# Point mutations in a minibinder against a Pseudomonas short-chain dehydrogenase

The target is a short-chain dehydrogenase from Pseudomonas, possibly just one domain of it.

Target sequence: MTDFTPLQSNLTPTPVFHLDRNAPAADLHGGAVQRIKASRDLMHSLNCLSLKGVSERDLSHFVNAAHLLLQDGCDALDALQWRFDG

Starting binder sequence: DSLSLRLAKAIARQFKAGKISIKKYIEKVDLLDEAIDIEFKGISPDTPIAKEVQRKADDFFAEVAANN

The two are predicted to dock like this:
Amino acid sequence: MTDFTPLQSNLTPTPVFHLDRNAPAADLHGGAVQRIKASRDLMHSLNCLSLKGVSERDLSHFVNAAHLLLQDGCDALDALQWRFDG
Amino acid sequence: DSLSLRLAKAIARQFKAGKISIKKYIEKVDLLDEAIDIEFKGISPDTPIAKEVQRKADDFFAEVAANN
């Protein structure tokens, strides 16, 4: 049985992206970790690159992408905890 | 909320608000990863490793409270 809940990362009046909070716990955990690590790795790569010639607009794109990933990872962690807390 | 969920929410909120640097973001997400791993593996909160993660998290929460 599936149980879809909207992601907090939706920025539209009607949510488009949903999370199946009845997914297996290992898959919720893996999905969370993958997104959180991708977010961290994106910002790590940015920190390692020369910022010479990087516009404020370009920086905002990296920050926005990292935030979307982190928020989605957080939603997966929330779903995982909900499964254990009942 | 679990420690990992509390950390994730605090990091996300501070990052969205522009209140933490890139280097601090990386540091705090690394801490979050440790907290997630401890919880998923069922490592006791009484172990030195778990206590250190809790201490670092509490320092961050205090920092967040002071910045608001």

All structures and effects described here come from computational prediction rather than measurement, and real binding may differ.

1. Phe40Tyr, in the binder's second helix, is predicted to leave the complex about as stable as before. Either ring rests against the target's His29, and the added hydroxyl finds no hydrogen-bond partner on the target. The starting sequence remains the working design.

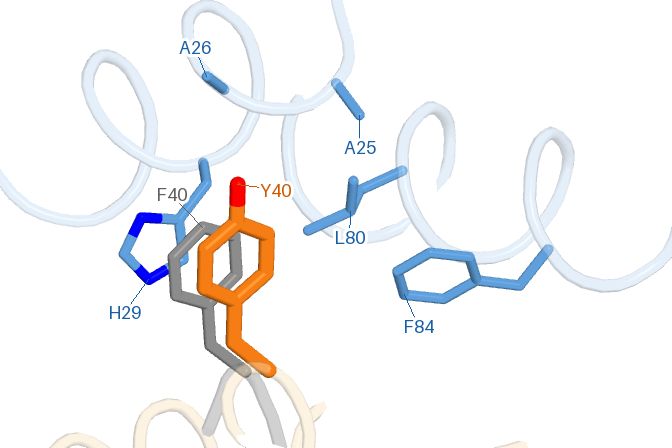
Phe40Tyr near the target's Ala26, His29 and Phe84, with the old side chain in gray, the new one in orange and target residues in blue. Only one of the repeated predictions is pictured each time, with dashes for its possible hydrogen bonds; the text goes by what most predictions agree on, which may be fewer bonds.

2. Lys9Gln, in the first helix, makes no appreciable difference to predicted stability. Lysine and glutamine both only graze the target's Cys74, so the lost charge probably contributes little here. Lys9 stays.

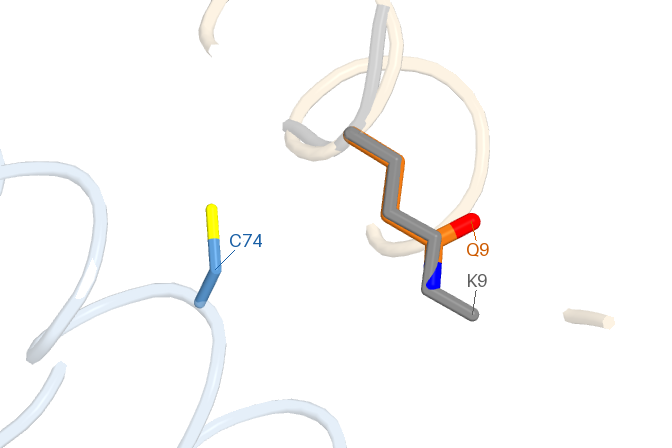
Lys9Gln beside the target's Cys74.

3. Phe40Met is predicted to destabilize the complex. Methionine still reaches the target's His29, but a flexible chain presumably covers the imidazole less well than the flat ring of phenylalanine or tyrosine. The mutation is dropped.

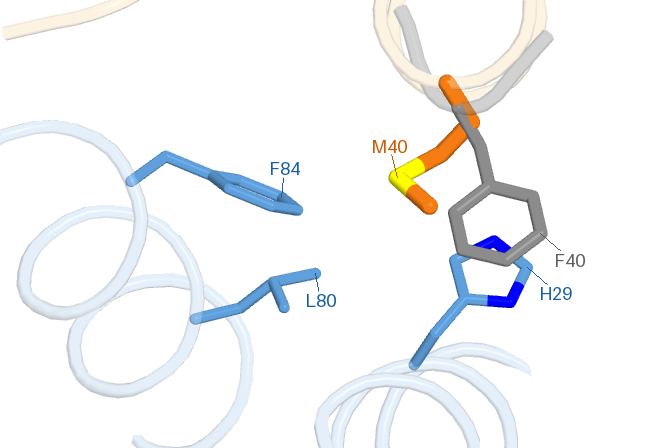
Phe40Met with the target's His29, Leu80 and Phe84.

4. With Lys23Gln, in the second helix, predicted stability is essentially unchanged. The lysine only brushes the target's Asn47, whereas glutamine hydrogen-bonds to it, and binder Ala12 gains a backbone hydrogen bond to the target's His67. Such bonds may do little more than replace bonds to water. Lys23 is retained.

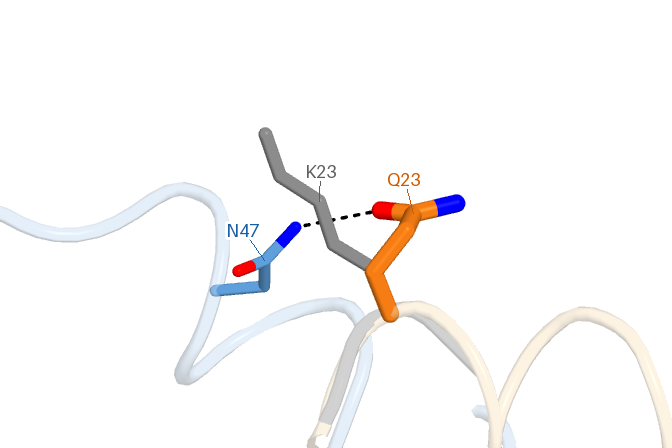
Lys23Gln next to the target's Asn47.

5. The Leu5Asn mutant, altered in the first helix, is predicted to be about as stable in the complex as the working design. Leucine lies against the target's Asp78; asparagine contacts Leu77 and Gln81 and hydrogen-bonds to Gln81 and the Asp78 backbone. Binder Lys9 also gains a salt bridge to Asp78. These polar gains may simply offset the lost hydrophobic surface, and the mutation is not kept.

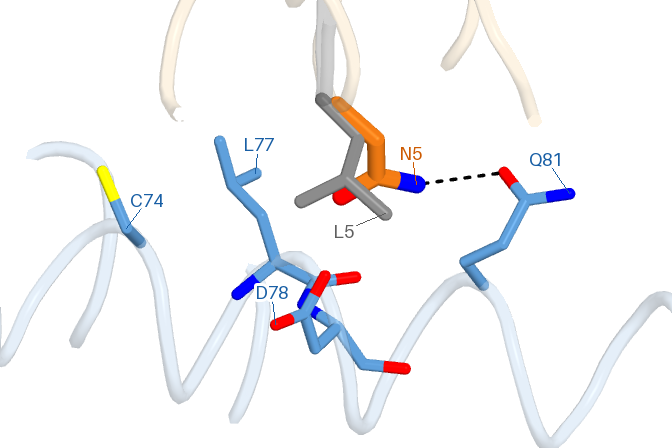
Leu5Asn among the target's Cys74, Leu77, Asp78 and Gln81.

6. Tyr25Leu, in the second helix, is predicted to destabilize the complex severely. The tyrosine nestles against the target's Met43 and Leu70 while hydrogen-bonding to Ser39. Leucine keeps the hydrophobic character but lacks the reach and the hydroxyl. The mutant cannot be placed reliably on the target, so its contacts are unknown, and Tyr25 stays.

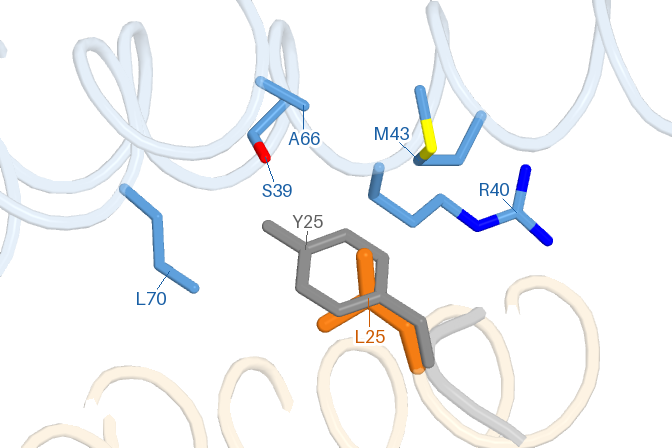
Tyr25Leu with the target's Ser39, Met43 and Leu70.

7. For Ile26Tyr, the prediction is a less stable complex. Isoleucine sits against the target's Arg40, Met43 and His44. Tyrosine keeps Arg40 and His44 but trades Met43 for contact and a hydrogen bond with Asn47, while binder Val29 picks up the target's Ile36. The hydrophobic contact with Met43 seems worth more than these gains, and isoleucine is kept.

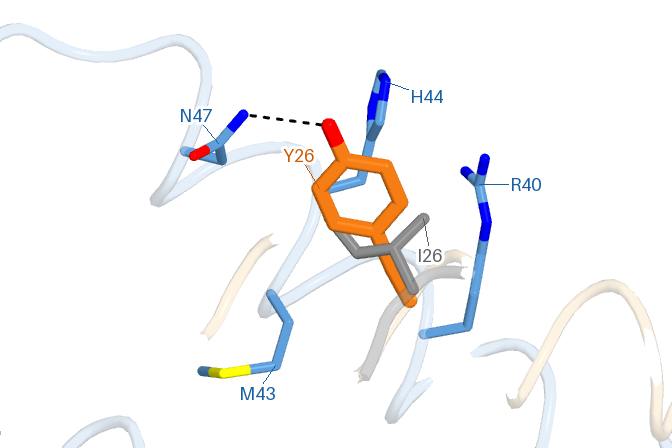
Ile26Tyr amid the target's Arg40, Met43, His44 and Asn47.

8. A large predicted destabilization follows Tyr25Gln, and the mutation is discarded. No dependable binding arrangement emerges. Glutamine could in principle hydrogen-bond to the target's Ser39, but it has no ring to lay against Met43 and Leu70, which suggests that a polar tip alone is insufficient.

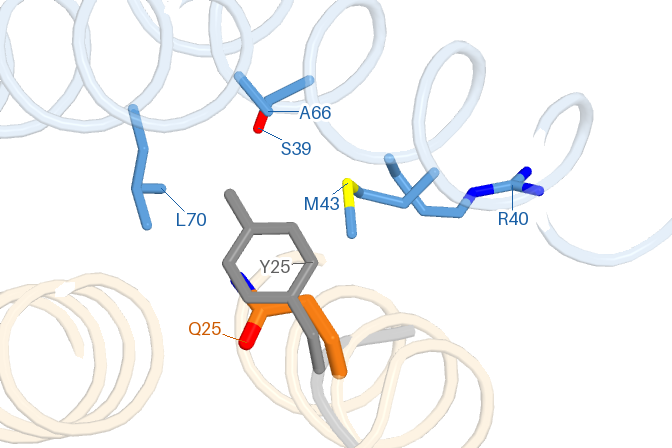
Tyr25Gln near the target's Ser39, Met43 and Leu70.

9. Tyr25Asn is also predicted to destabilize the complex greatly, again leaving the binder's position uncertain. Asparagine is shorter still and probably can neither reach the target's Ser39 nor fill the space by Met43 and Leu70. The working design is unchanged.

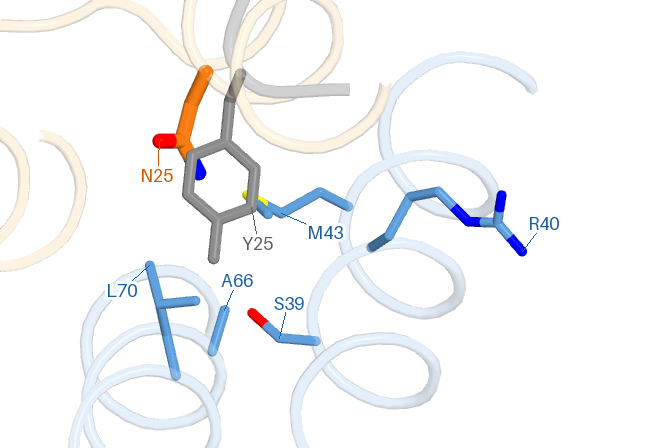
Tyr25Asn with the target's Ser39, Met43 and Leu70.

10. Leu5Phe is predicted to stabilize the complex. Where leucine meets only the target's Asp78, the ring spans Cys74, Asp78 and Gln81 along one helical face. Elsewhere, binder Ala12 gains a backbone hydrogen bond to the target's His67, and binder Phe15 loses contact with that histidine. Since asparagine's polar bonds brought no net gain at position 5, broad nonpolar coverage is the likely benefit. This mutant becomes the working design.

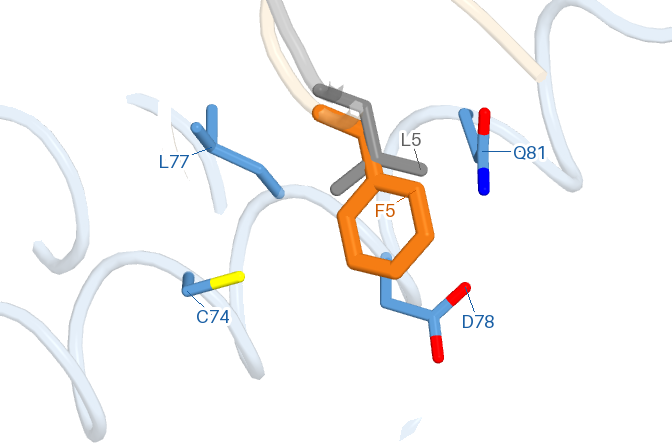
Leu5Phe alongside the target's Cys74, Leu77, Asp78 and Gln81.

11. Phe40Tyr, now made alongside Phe5, is predicted to destabilize the complex sharply. Phe40 contacts the target's Ala26 and His29 in the working design, while the tyrosine mutant has no trustworthy placement. The ring may now sit too snugly to admit a hydroxyl, although the contacts do not establish why a previously neutral mutation costs so much. Phe40 stays.

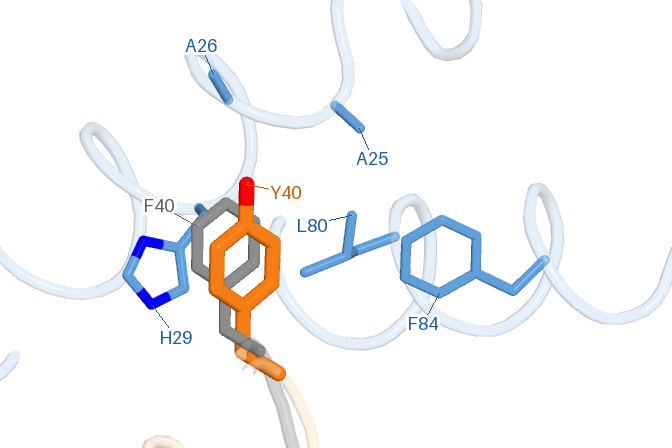
Phe40Tyr in the Phe5 background, with the target's Ala26, His29 and Phe84.

12. With Ser4Tyr, in the first helix, predicted stability falls steeply. Serine scarcely meets the target's Leu77; tyrosine lies against Leu77 and Gln81, hydrogen-bonding to the backbone of the former and to the latter. However, binder Ser2 loses its backbone hydrogen bond to Gln81, and Phe5 loses Cys74 and Gln81. The new ring apparently displaces more useful neighbors, and it is not adopted.

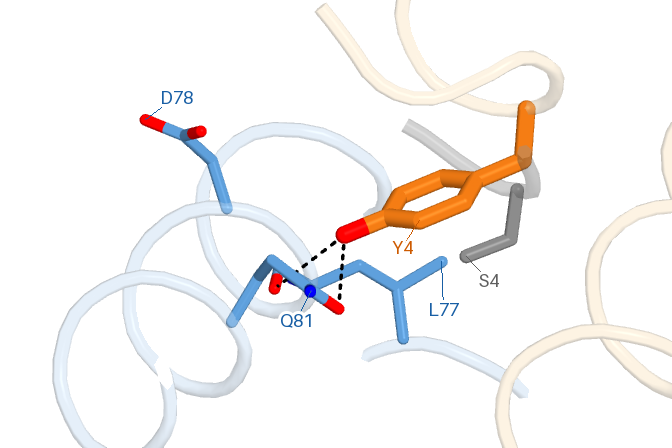
Ser4Tyr beside the target's Leu77, Asp78 and Gln81.

13. Tyr25Trp is predicted to leave the complex much less stable, with no reliable binding geometry. Tryptophan is aromatic and can donate a hydrogen bond, but it is bulkier and its donor points differently. Taken with the smaller replacements, this suggests that the site formed by the target's Ser39, Met43 and Leu70 needs tyrosine's particular shape and hydroxyl position. Tyr25 is retained.

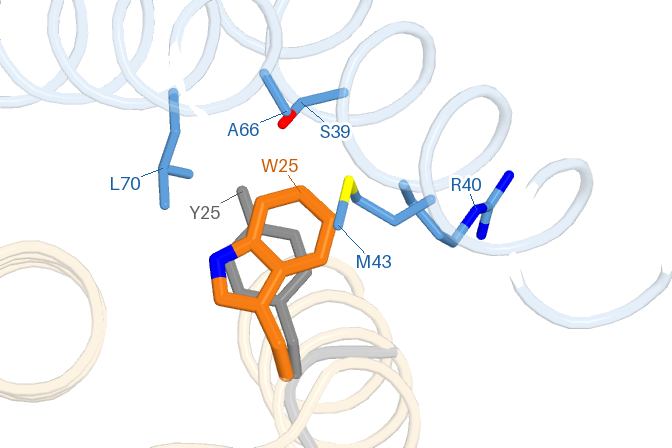
Tyr25Trp with the target's Ser39, Met43 and Leu70.

14. Phe15Leu, in the first helix, is predicted to make the complex more stable. Both side chains contact the target's Val63 and Ala66, but leucine gives up Met43 and takes up His67. Farther away, binder Phe40 gains the target's Phe84, and binder Ser2 loses a hydrogen bond to Gln81. The smaller side chain may let the binder settle more comfortably, though the contacts alone do not show this. Leu15 joins the working design.

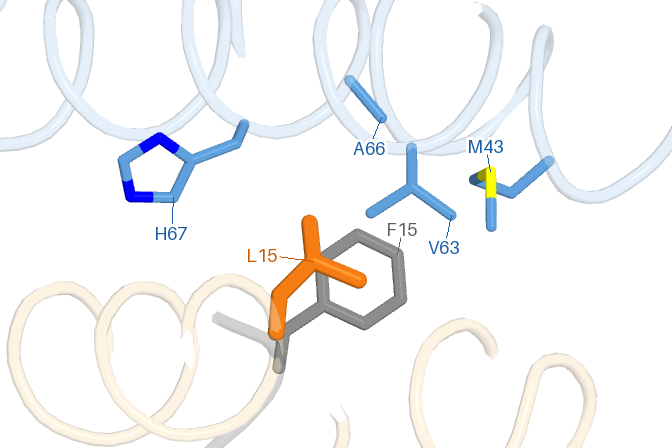
Phe15Leu among the target's Met43, Val63, Ala66 and His67.

15. Asp33Leu, in the second helix, is predicted to stabilize the complex. Aspartate makes only glancing contact with the target's Ile36, whereas leucine fits against Ile36 and Lys37, and binder Lys9 now rests on the target's Cys74. A hydrophobic side chain probably suits the isoleucine and the aliphatic stem of Lys37 better than a carboxylate, which is costly to strip of water. The mutation is carried forward.

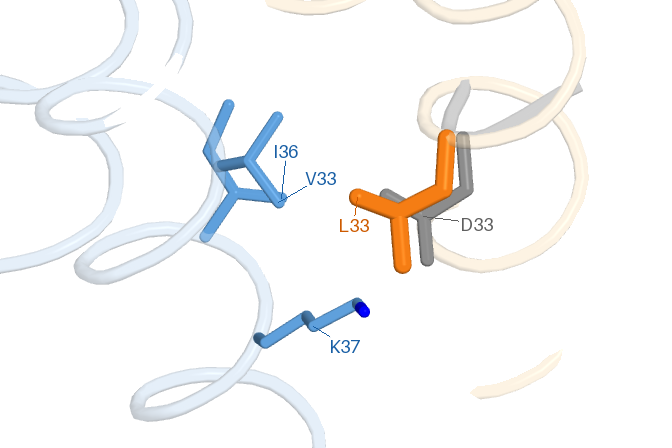
Asp33Leu near the target's Val33, Ile36 and Lys37.

16. Lys16Arg, in the first helix, has little effect on predicted stability. Both long, positively charged side chains lean on the target's His67, and the guanidinium adds no new interaction. The working design keeps lysine.

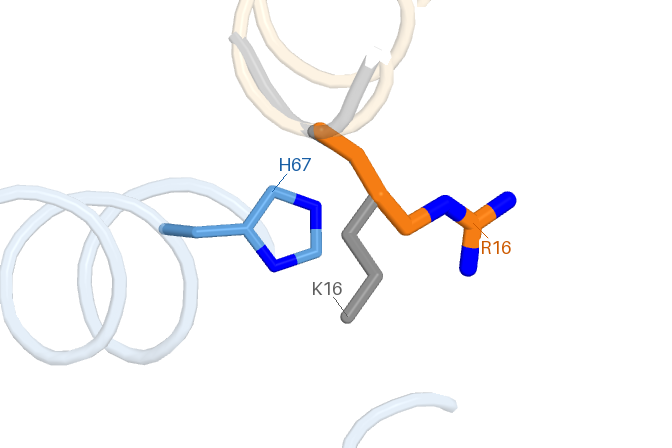
Lys16Arg next to the target's His67.

17. Ile26Arg is predicted to destabilize the complex strongly and is not kept. Isoleucine here contacts the target's Met43 and His44; arginine holds His44 but exchanges Met43 for Arg40, bringing like charges together. Binder Lys9 also loses the target's Cys74, and binder Phe40 loses Phe84. As with tyrosine, leaving Met43 is a likely cost, perhaps compounded by repulsion.

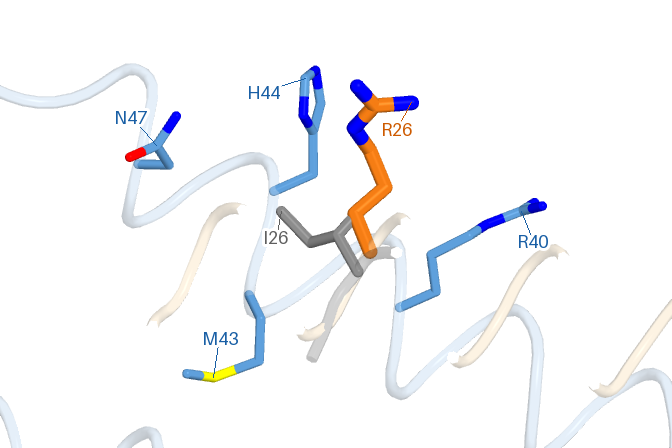
Ile26Arg amid the target's Arg40, Met43, His44 and Asn47.

18. Lys23Arg leaves predicted stability much as it is. Lysine now lies against the target's Asn47, and arginine only skims it. Together with the neutral glutamine mutant, this suggests that the contact matters little. Lys23 stays.

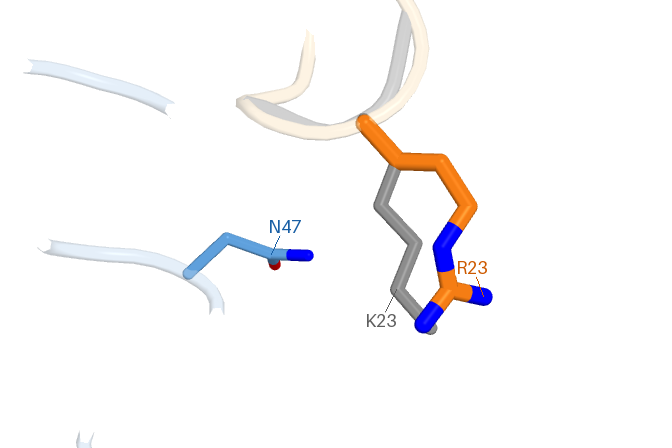
Lys23Arg beside the target's Asn47.

The best design overall carries Leu5Phe, Phe15Leu and Asp33Leu. Its complex is predicted to be far more stable than the starting one, and its interface is modelled with confidence.

Final binder sequence: DSLSFRLAKAIARQLKAGKISIKKYIEKVDLLLEAIDIEFKGISPDTPIAKEVQRKADDFFAEVAANN

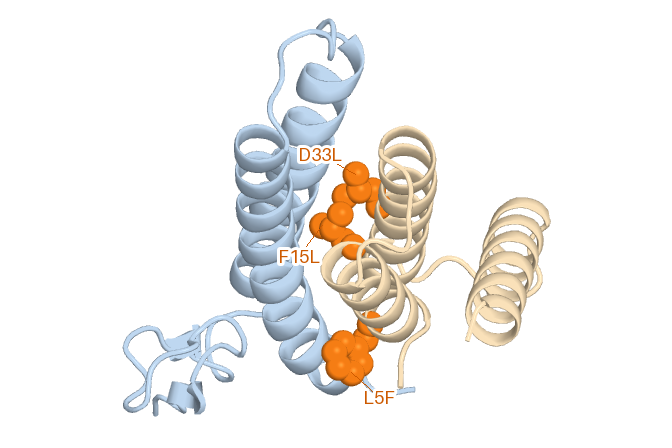
The final complex, with the target in pale blue, the binder in pale orange and the side chains that differ from the start as orange spheres.

The predictions favor a binder whose two contacting helices present well-fitted, mostly hydrophobic side chains. On the second helix, the most demanding position tested is 25, where only tyrosine serves against the target's Ser39, Met43 and Leu70. Position 26 favors a compact hydrophobe such as isoleucine on Met43 and His44, position 33 a leucine on Ile36 and Lys37, and position 40 a phenylalanine by Ala26, His29 and Phe84. The salt bridge from binder Asp30 to the target's Arg40 persists but goes untested.

On the first helix, the predictions favor phenylalanine at 5, across the target's Cys74, Asp78 and Gln81, and leucine over phenylalanine at 15, against Val63, Ala66 and His67. Binder positions 9, 16 and 23 tolerate the similar long, polar side chains tried.

The changes to avoid, by these predictions, are replacing Tyr25, putting tyrosine or arginine at 26, putting methionine or tyrosine at 40, and crowding Phe5 with a large ring at 4. Extra hydrogen bonds do not by themselves improve predicted stability, and a mutation that is harmless in one background needs checking again in the next.